A tryptophan on a β-strand is the landmark of this site on UPF0336 protein C1706_04730, from Actinomycetes. An 85-residue minibinder was modelled with its third strand paired to that target strand, and with its helix and loops reaching the surrounding surface.

Target sequence: MSLSDAHVGRTYPATRPYLVSREKIAEFARALGDDNPAYAGDRPQAPPTFAAVLAAQAWDALFSDPELDMKLAQTIHGDQRFAWRRPLRAGDEVVARLTIDKVRSRGASAFVTVSVALSTSAGESLVTATSTLLHTWPEVTA

Starting binder: MSKKKLIFKKENKYSSVEIFKTDEGVEIDFRRKGDKPLVMVMKGDRPKFLYGVDYDDLDPEDKKVFDEGIEVFKKAYKELLKVWE

The two are predicted to dock like this:
């Protein structure tokens, strides 16, 4: 059994809540070499790529779902879209939910669109991260 | 129907980014050119490509893709700050 359009619409449980901390924002900004003042102060905003890190934690559901037979090593990350309602800020307690939006099979490969909804534990929508993936299953040559 | 309004666009050899103002907020579209990975993920304290390869282990061309991508992200976010207020 492997990923197919029959899995479209599948939504996985939310990740455990993640507290966005000033310290982690600062660490991430330093690792990027980004000294934007928005990342400092009492209630800093997280860099936009911080959202990608949190969204990627929700991808574990894809690779853990035995019905999909997907492996990270066989996956290429294509396009990425973020739709922000507001930036992530220190103090946000964030959960992430992945949904399979689209599957288009082509031979031993599939183009997969997934969306990860990031929201606060209280339900406030923050950002939706939509990714296009190309997954290839090894073929048995006859 | 209010359409997305393009407010920023930048591209390099490997990728492009567009920022749109929308009715609900702001949208950033990153598009991959060719087979290079586009999105960085954090693993531990360091950004990593999807393949689980640390930045320090990337070959020089992939490091260039990552570095240019980060500069594009910084510029895009700076434009977002102007629009979000």
């Amino acid at each position: 059994m492997s990923l197919s359009d029959a899995h479209v619409g599948r939504t996985y449980p939310a990740t455990r809540p993640y507290l966005v901390s000033r310290e982690k924002i600062a660490e991430f900004a330093r690792a990027l070499g980004d000294d934007n003042p928005a990342y400092a102060g009492d209630r800093p905003q997280a860099p936009p790529t911080f959202a990608a890190v949190l969204a990627a934690q929700a991808w574990d559901a894809l690779f853990s779902d035995p019905e999909l037979d997907m492996k990270l090593a066989q996956t290429i990350h294509g396009d990425q879209r973020f739709a922000w309602r507001r930036p992530l800020r220190a103090g946000d307690e964030v959960v992430a939910r992945l949904t399979i939006d689209k599957v288009r099979s082509r031979g031993a490969s599939a183009f997969v669109t997934v969306s990860v909804a990031l929201s606060t534990s209280a339900g406030e929508s923050l950002v939706t991260a939509t990714s296009t993936l190309l997954h290839t299953w090894p073929e048995v040559t006859a | 129907m209010s359409k997305k309004k393009l407010i920023f666009k930048k591209e390099n050899k490997y990728s492009s980014v567009e920022i749109f103002k929308t009715d609900e907020g702001v949208e950033i579209d990153f598009r991959r050119k060719g087979d290079k990975p586009l999105v960085m993920v954090m693993k531990g304290d360091r950004p990593k490509f999807l393949y689980g390869v640390d930045y320090d282990d990337l070959d020089p061309e992939d490091k260039k893709v990552f570095d240019e991508g980060i500069e594009v992200f910084k510029k895009a976010y700076k434009e977002l700050l102007k629009v979000w207020e």

Every structure and outcome described here reflects a computed view of the interface, not a laboratory measurement. Each round compared one change with the parent, the best design up to that point, and only predicted improvements were carried forward.

Round 1 tested L50M in a binder loop, where leucine rested against target W59 and H77. The predicted verdict on binding was neutral. Methionine only grazed target L72, which suggested that the leucine contacts contributed little.

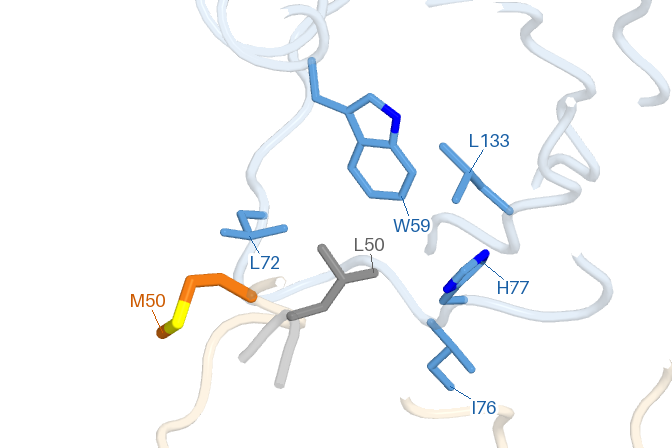
L50M with target W59, L72, I76, H77 and L133, showing the old side chain in gray, the new one in orange and target residues in blue. Dashes in these pictures mark polar contacts in a single prediction; the text follows the consensus of the predictions, so the two can differ.

In round 2, P37G replaced a loop proline that lightly touched target H77. With this change, the complex was predicted to hold as before. Glycine made no steady target contact, while binder L81 gained one with target N36. The proline ring appeared dispensable.

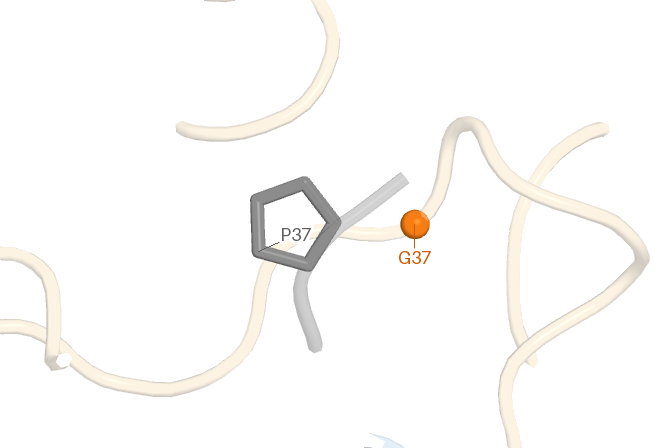
P37G, with the old binder laid onto the new pose and no target residue close enough to draw.

Round 3 introduced I28L in the binder's third strand, where isoleucine shared a backbone hydrogen bond with target F82 and lay against target W84. Following the change, predicted binding was severely impaired. The variant could not be placed reliably on the target, so its contacts offered no explanation. Leucine branches farther from the backbone than isoleucine, and may have fitted poorly in a confined space.

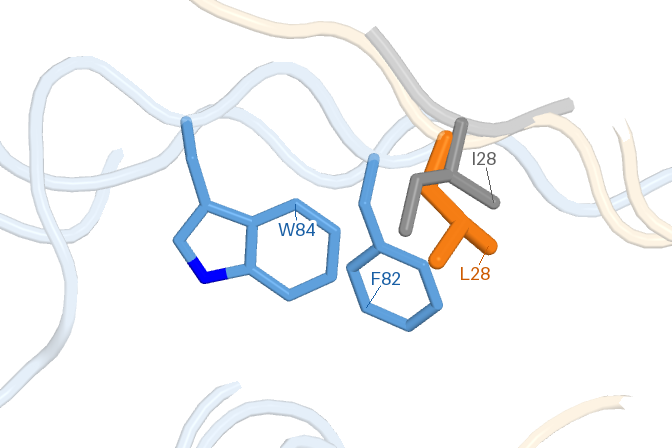
I28L with target F82 and W84.

Round 4 made W84Y in the binder's helix, whose tryptophan contacted target W84, R86 and P87. Relative to the parent, the variant was expected to bind worse. Tyrosine retained target R86 and P87 and hydrogen-bonded to the backbone of target R85, but lost the target tryptophan. Binder R32 also lost target G78. The new hydrogen bond apparently could not replace the packing of the larger indole ring.

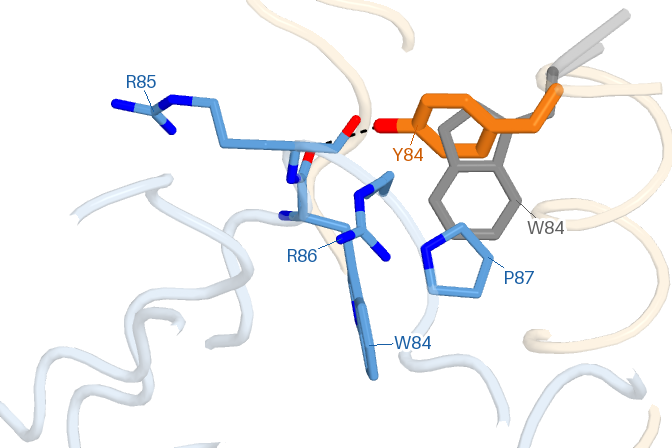
Binder W84Y with target W84, R85, R86 and P87.

In round 5, L38I altered a loop leucine lying over target G78 and D79. With isoleucine in place, the binder was predicted to track the parent closely. The residue kept both contacts and added a backbone hydrogen bond with target H77, while binder L50 reached target A56 and binder Y51 reached target L72. Why these additions brought no benefit was unclear.

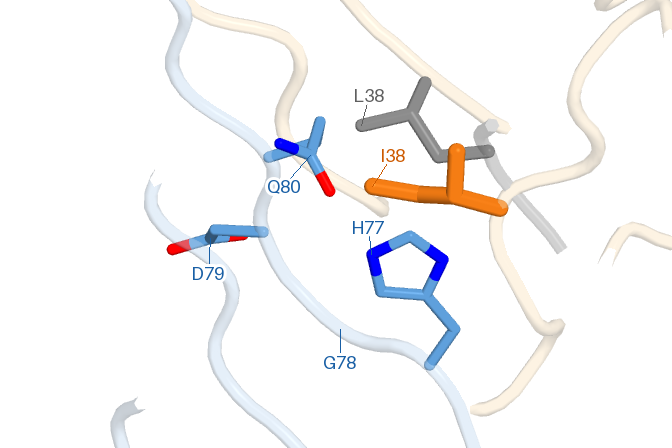
L38I with target H77, G78, D79 and Q80.

Round 6 tried L38Q at the same leucine over target G78 and D79. This made the modelled interaction neither stronger nor weaker. Glutamine traded the packing for a hydrogen bond to the backbone of target G78, suggesting that the position tolerated polar as well as aliphatic side chains.

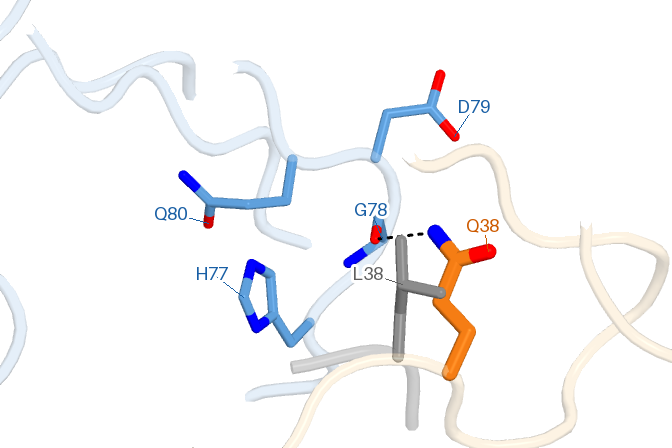
L38Q with target H77, G78, D79 and Q80.

Round 7 introduced Y77N in the helix, where tyrosine leaned on target P48. The computed verdict was favorable, and the variant became the parent. Asparagine nestled against target P47, P48 and T49, hydrogen-bonding to both the backbone and the side chain of T49. Its short amide probably satisfied polar groups in a way that the long tyrosine could not.

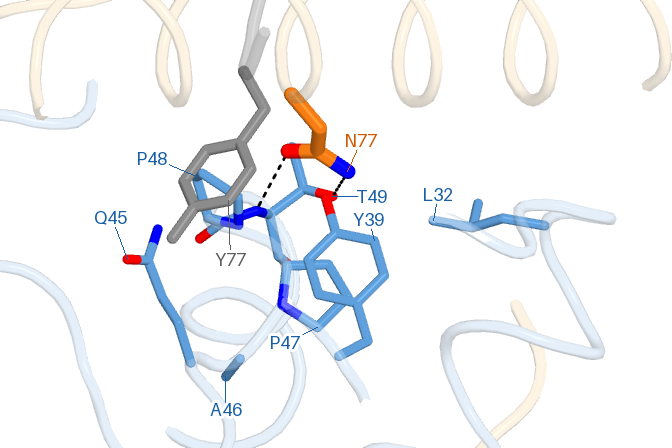
Y77N with nearby target residues, including Y39, P47, P48 and T49.

In round 8, L50A shortened the loop leucine, which in the new parent contacted target T75, I76 and H77. The complex was predicted to remain as stable as before. Alanine only brushed target T75, and binder K74 gained contact with target D34. Side-chain bulk at binder position 50 seemed unnecessary.

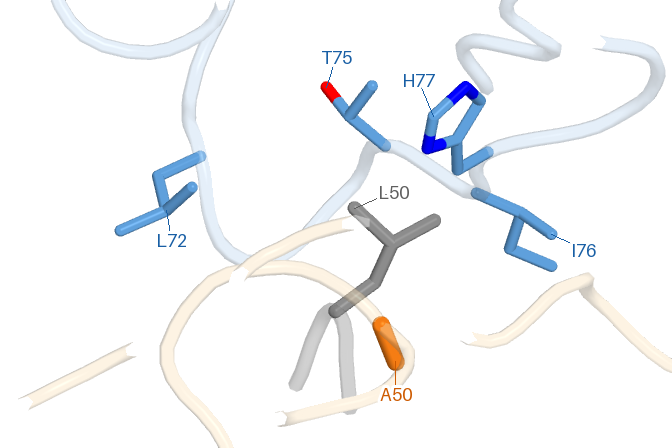
L50A with target L72, T75, I76 and H77.

Round 9 tested N77L, replacing the asparagine that fitted against target P47, P48 and T49 and hydrogen-bonded to T49. Following the change, the complex showed greatly impaired predicted binding. Leucine touched only target P48, and the binder shifted: its L50 met target A56 and W59, while its L38 left target Q80. Because leucine is close to asparagine in size, the missing amide was the likely cause.

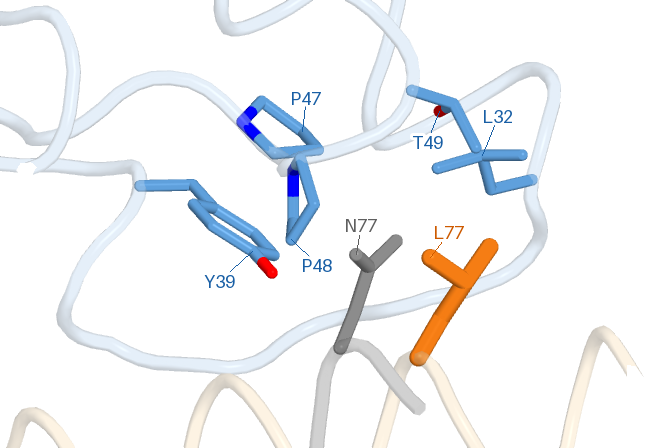
N77L with target L32, Y39, P47, P48 and T49.

In round 10, D45E lengthened a loop aspartate that formed a salt bridge with target K24 and lay near the like charge of target E27. The variant was expected to bind about as well as the parent. Glutamate contacted target E27 and paired with target R30 instead, and binder E24 gained packing against target R85. One salt bridge had plausibly substituted for another.

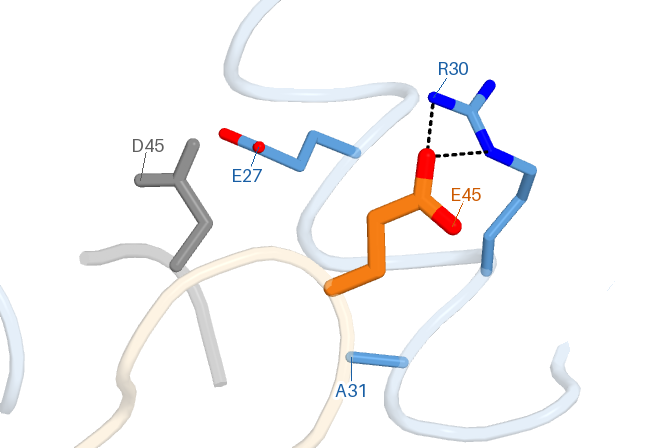
D45E with target E27, R30 and A31, the old binder laid onto the new pose.

Round 11 applied L50T to the leucine beside target T75, I76 and H77. With threonine included, predicted binding stayed close to that of the parent. The new residue made only glancing contact with target H77. Methionine, alanine and threonine had all loosened these contacts without evident cost, implying a peripheral position.

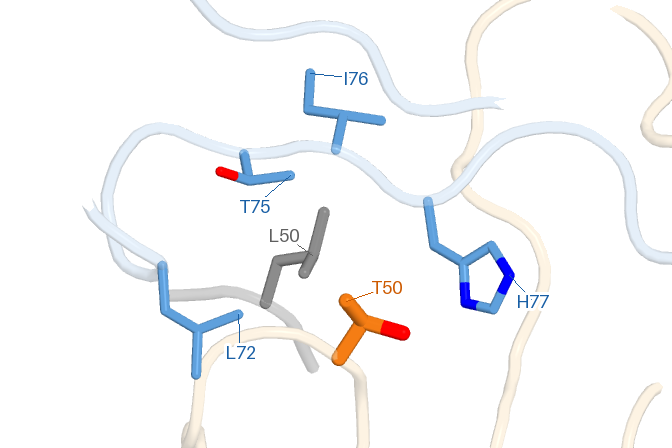
L50T with target L72, T75, I76 and H77.

Round 12 made M40L at a loop methionine that had no persistent target contact. The change left the computed strength of the interaction about the same. Leucine settled against target H77, a contact apparently too minor to matter.

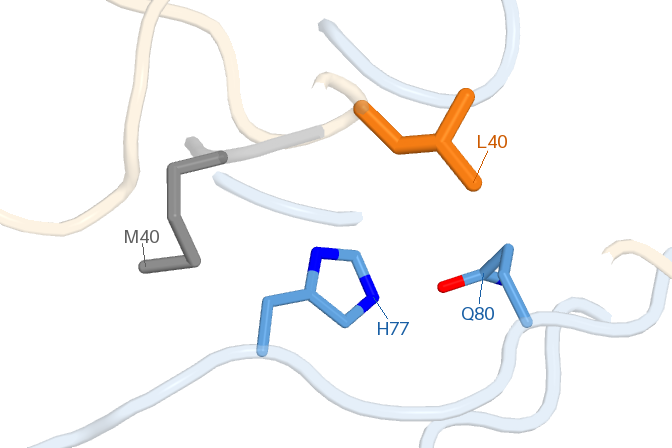
M40L with target H77 and Q80, the old binder laid onto the new pose.

In round 13, N77F put an aromatic ring in place of the amide that bonded to target T49, beside P47 and P48. The predicted verdict was strongly unfavorable. Phenylalanine touched target P48 and T49 without hydrogen bonds. Binder E27 also lost its salt bridge with target R81, and binder L38 lost its backbone bond with target H77 and its contact with target Q80. As with leucine, hydrophobic contact seemed a poor substitute for polar pairing.

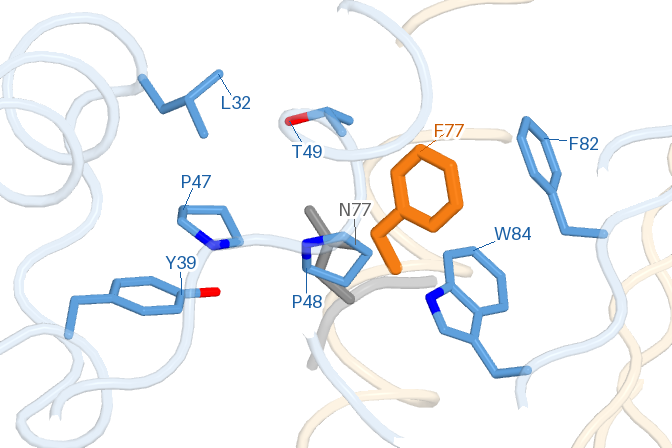
N77F with nearby target residues, including P47, P48, T49, F82 and W84.

Round 14 tested I28A at the strand isoleucine that paired with target F82 and touched target W84. Owing to this change, the complex was predicted to strengthen, and I28A/Y77N became the parent. Alanine preserved both interactions, while binder V26, E27 and M42 gained contacts with target W84, A83 and A52, respectively. Binder E27 gave up target R81, salt bridge included, and binder L81 left target A38. Taken with the leucine result, this suggested that a small side chain let the paired strands settle together more comfortably.

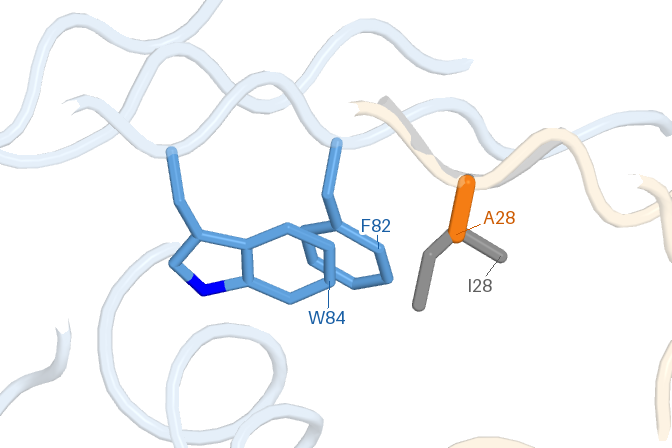
I28A with target F82 and W84.

In round 15, R46K exchanged a loop arginine that skimmed target E27. Following the change, predicted binding was essentially unaltered. Lysine just reached target A31, while binder M42 lost target V53 and binder D45 lost a hydrogen bond to target Y18 and packing against target K24. Neither basic side chain appeared to engage the target much.

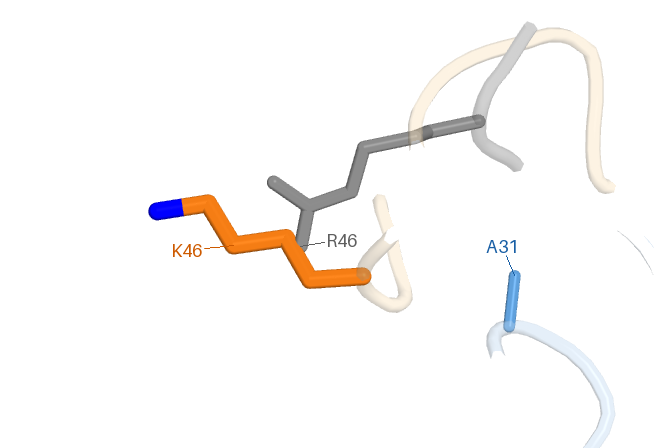
R46K with target A31, the old binder laid onto the new pose.

Round 16 introduced F73I in the helix, where phenylalanine sat against target L32 and T49. Relative to the parent, the variant was expected to bind better, and the change was kept. Isoleucine held the same partners, so its own contacts did not explain the gain. Elsewhere, binder P37, M40 and V41 reached target I76, A52 and F28, respectively, while binder M42 left target F28 and V53 and binder D45 lost its bond to target Y18. The smaller side chain may have allowed the loop to reseat.

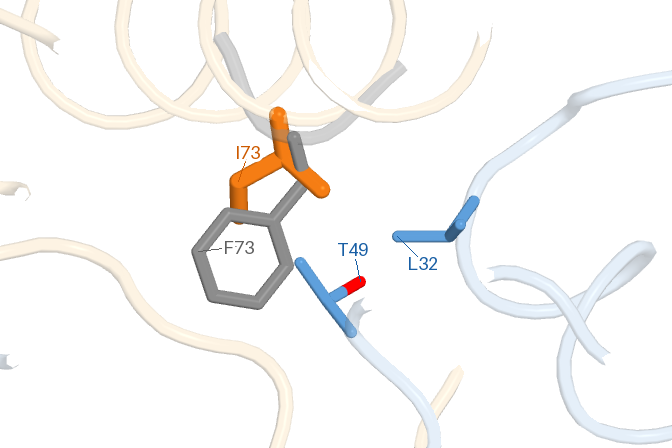
F73I with target L32 and T49.

The best design of the series was I28A/F73I/Y77N. Its interface was modelled with confidence, and it was predicted to bind far better than the starting binder.

Final binder: MSKKKLIFKKENKYSSVEIFKTDEGVEADFRRKGDKPLVMVMKGDRPKFLYGVDYDDLDPEDKKVFDEGIEVIKKANKELLKVWE

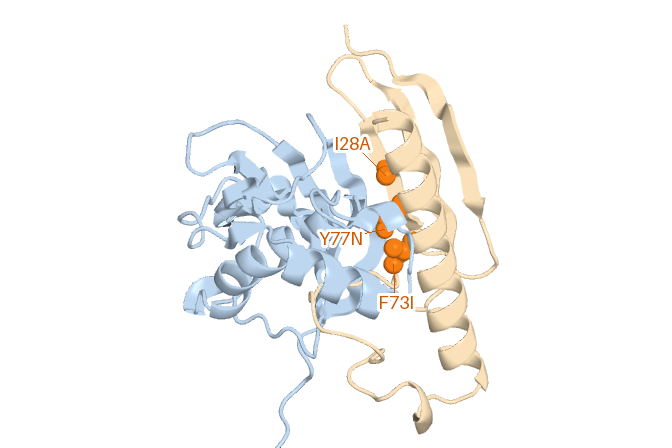
The final complex, with the target in pale blue, the binder in pale orange and the side chains that differ from the start as orange spheres.

Overall, the predictions favored a binder strand that paired V26, A28 and F30 with the backbone of target W84, F82 and Q80. Binder position 28 did best with a small side chain, and leucine there was strongly disfavored. Along the binder's helix, the preferences were for isoleucine over phenylalanine at 73, against target L32 and T49; asparagine at 77, hydrogen-bonded to target T49; and tryptophan over tyrosine at 84, against target W84 and P87. Binder loop positions 37, 38, 40, 45, 46 and 50 tolerated the changes tried but gained nothing from them. The clearest things the predictions advised against were crowding the strand beside target W84 and placing a hydrophobic or aromatic side chain at binder position 77.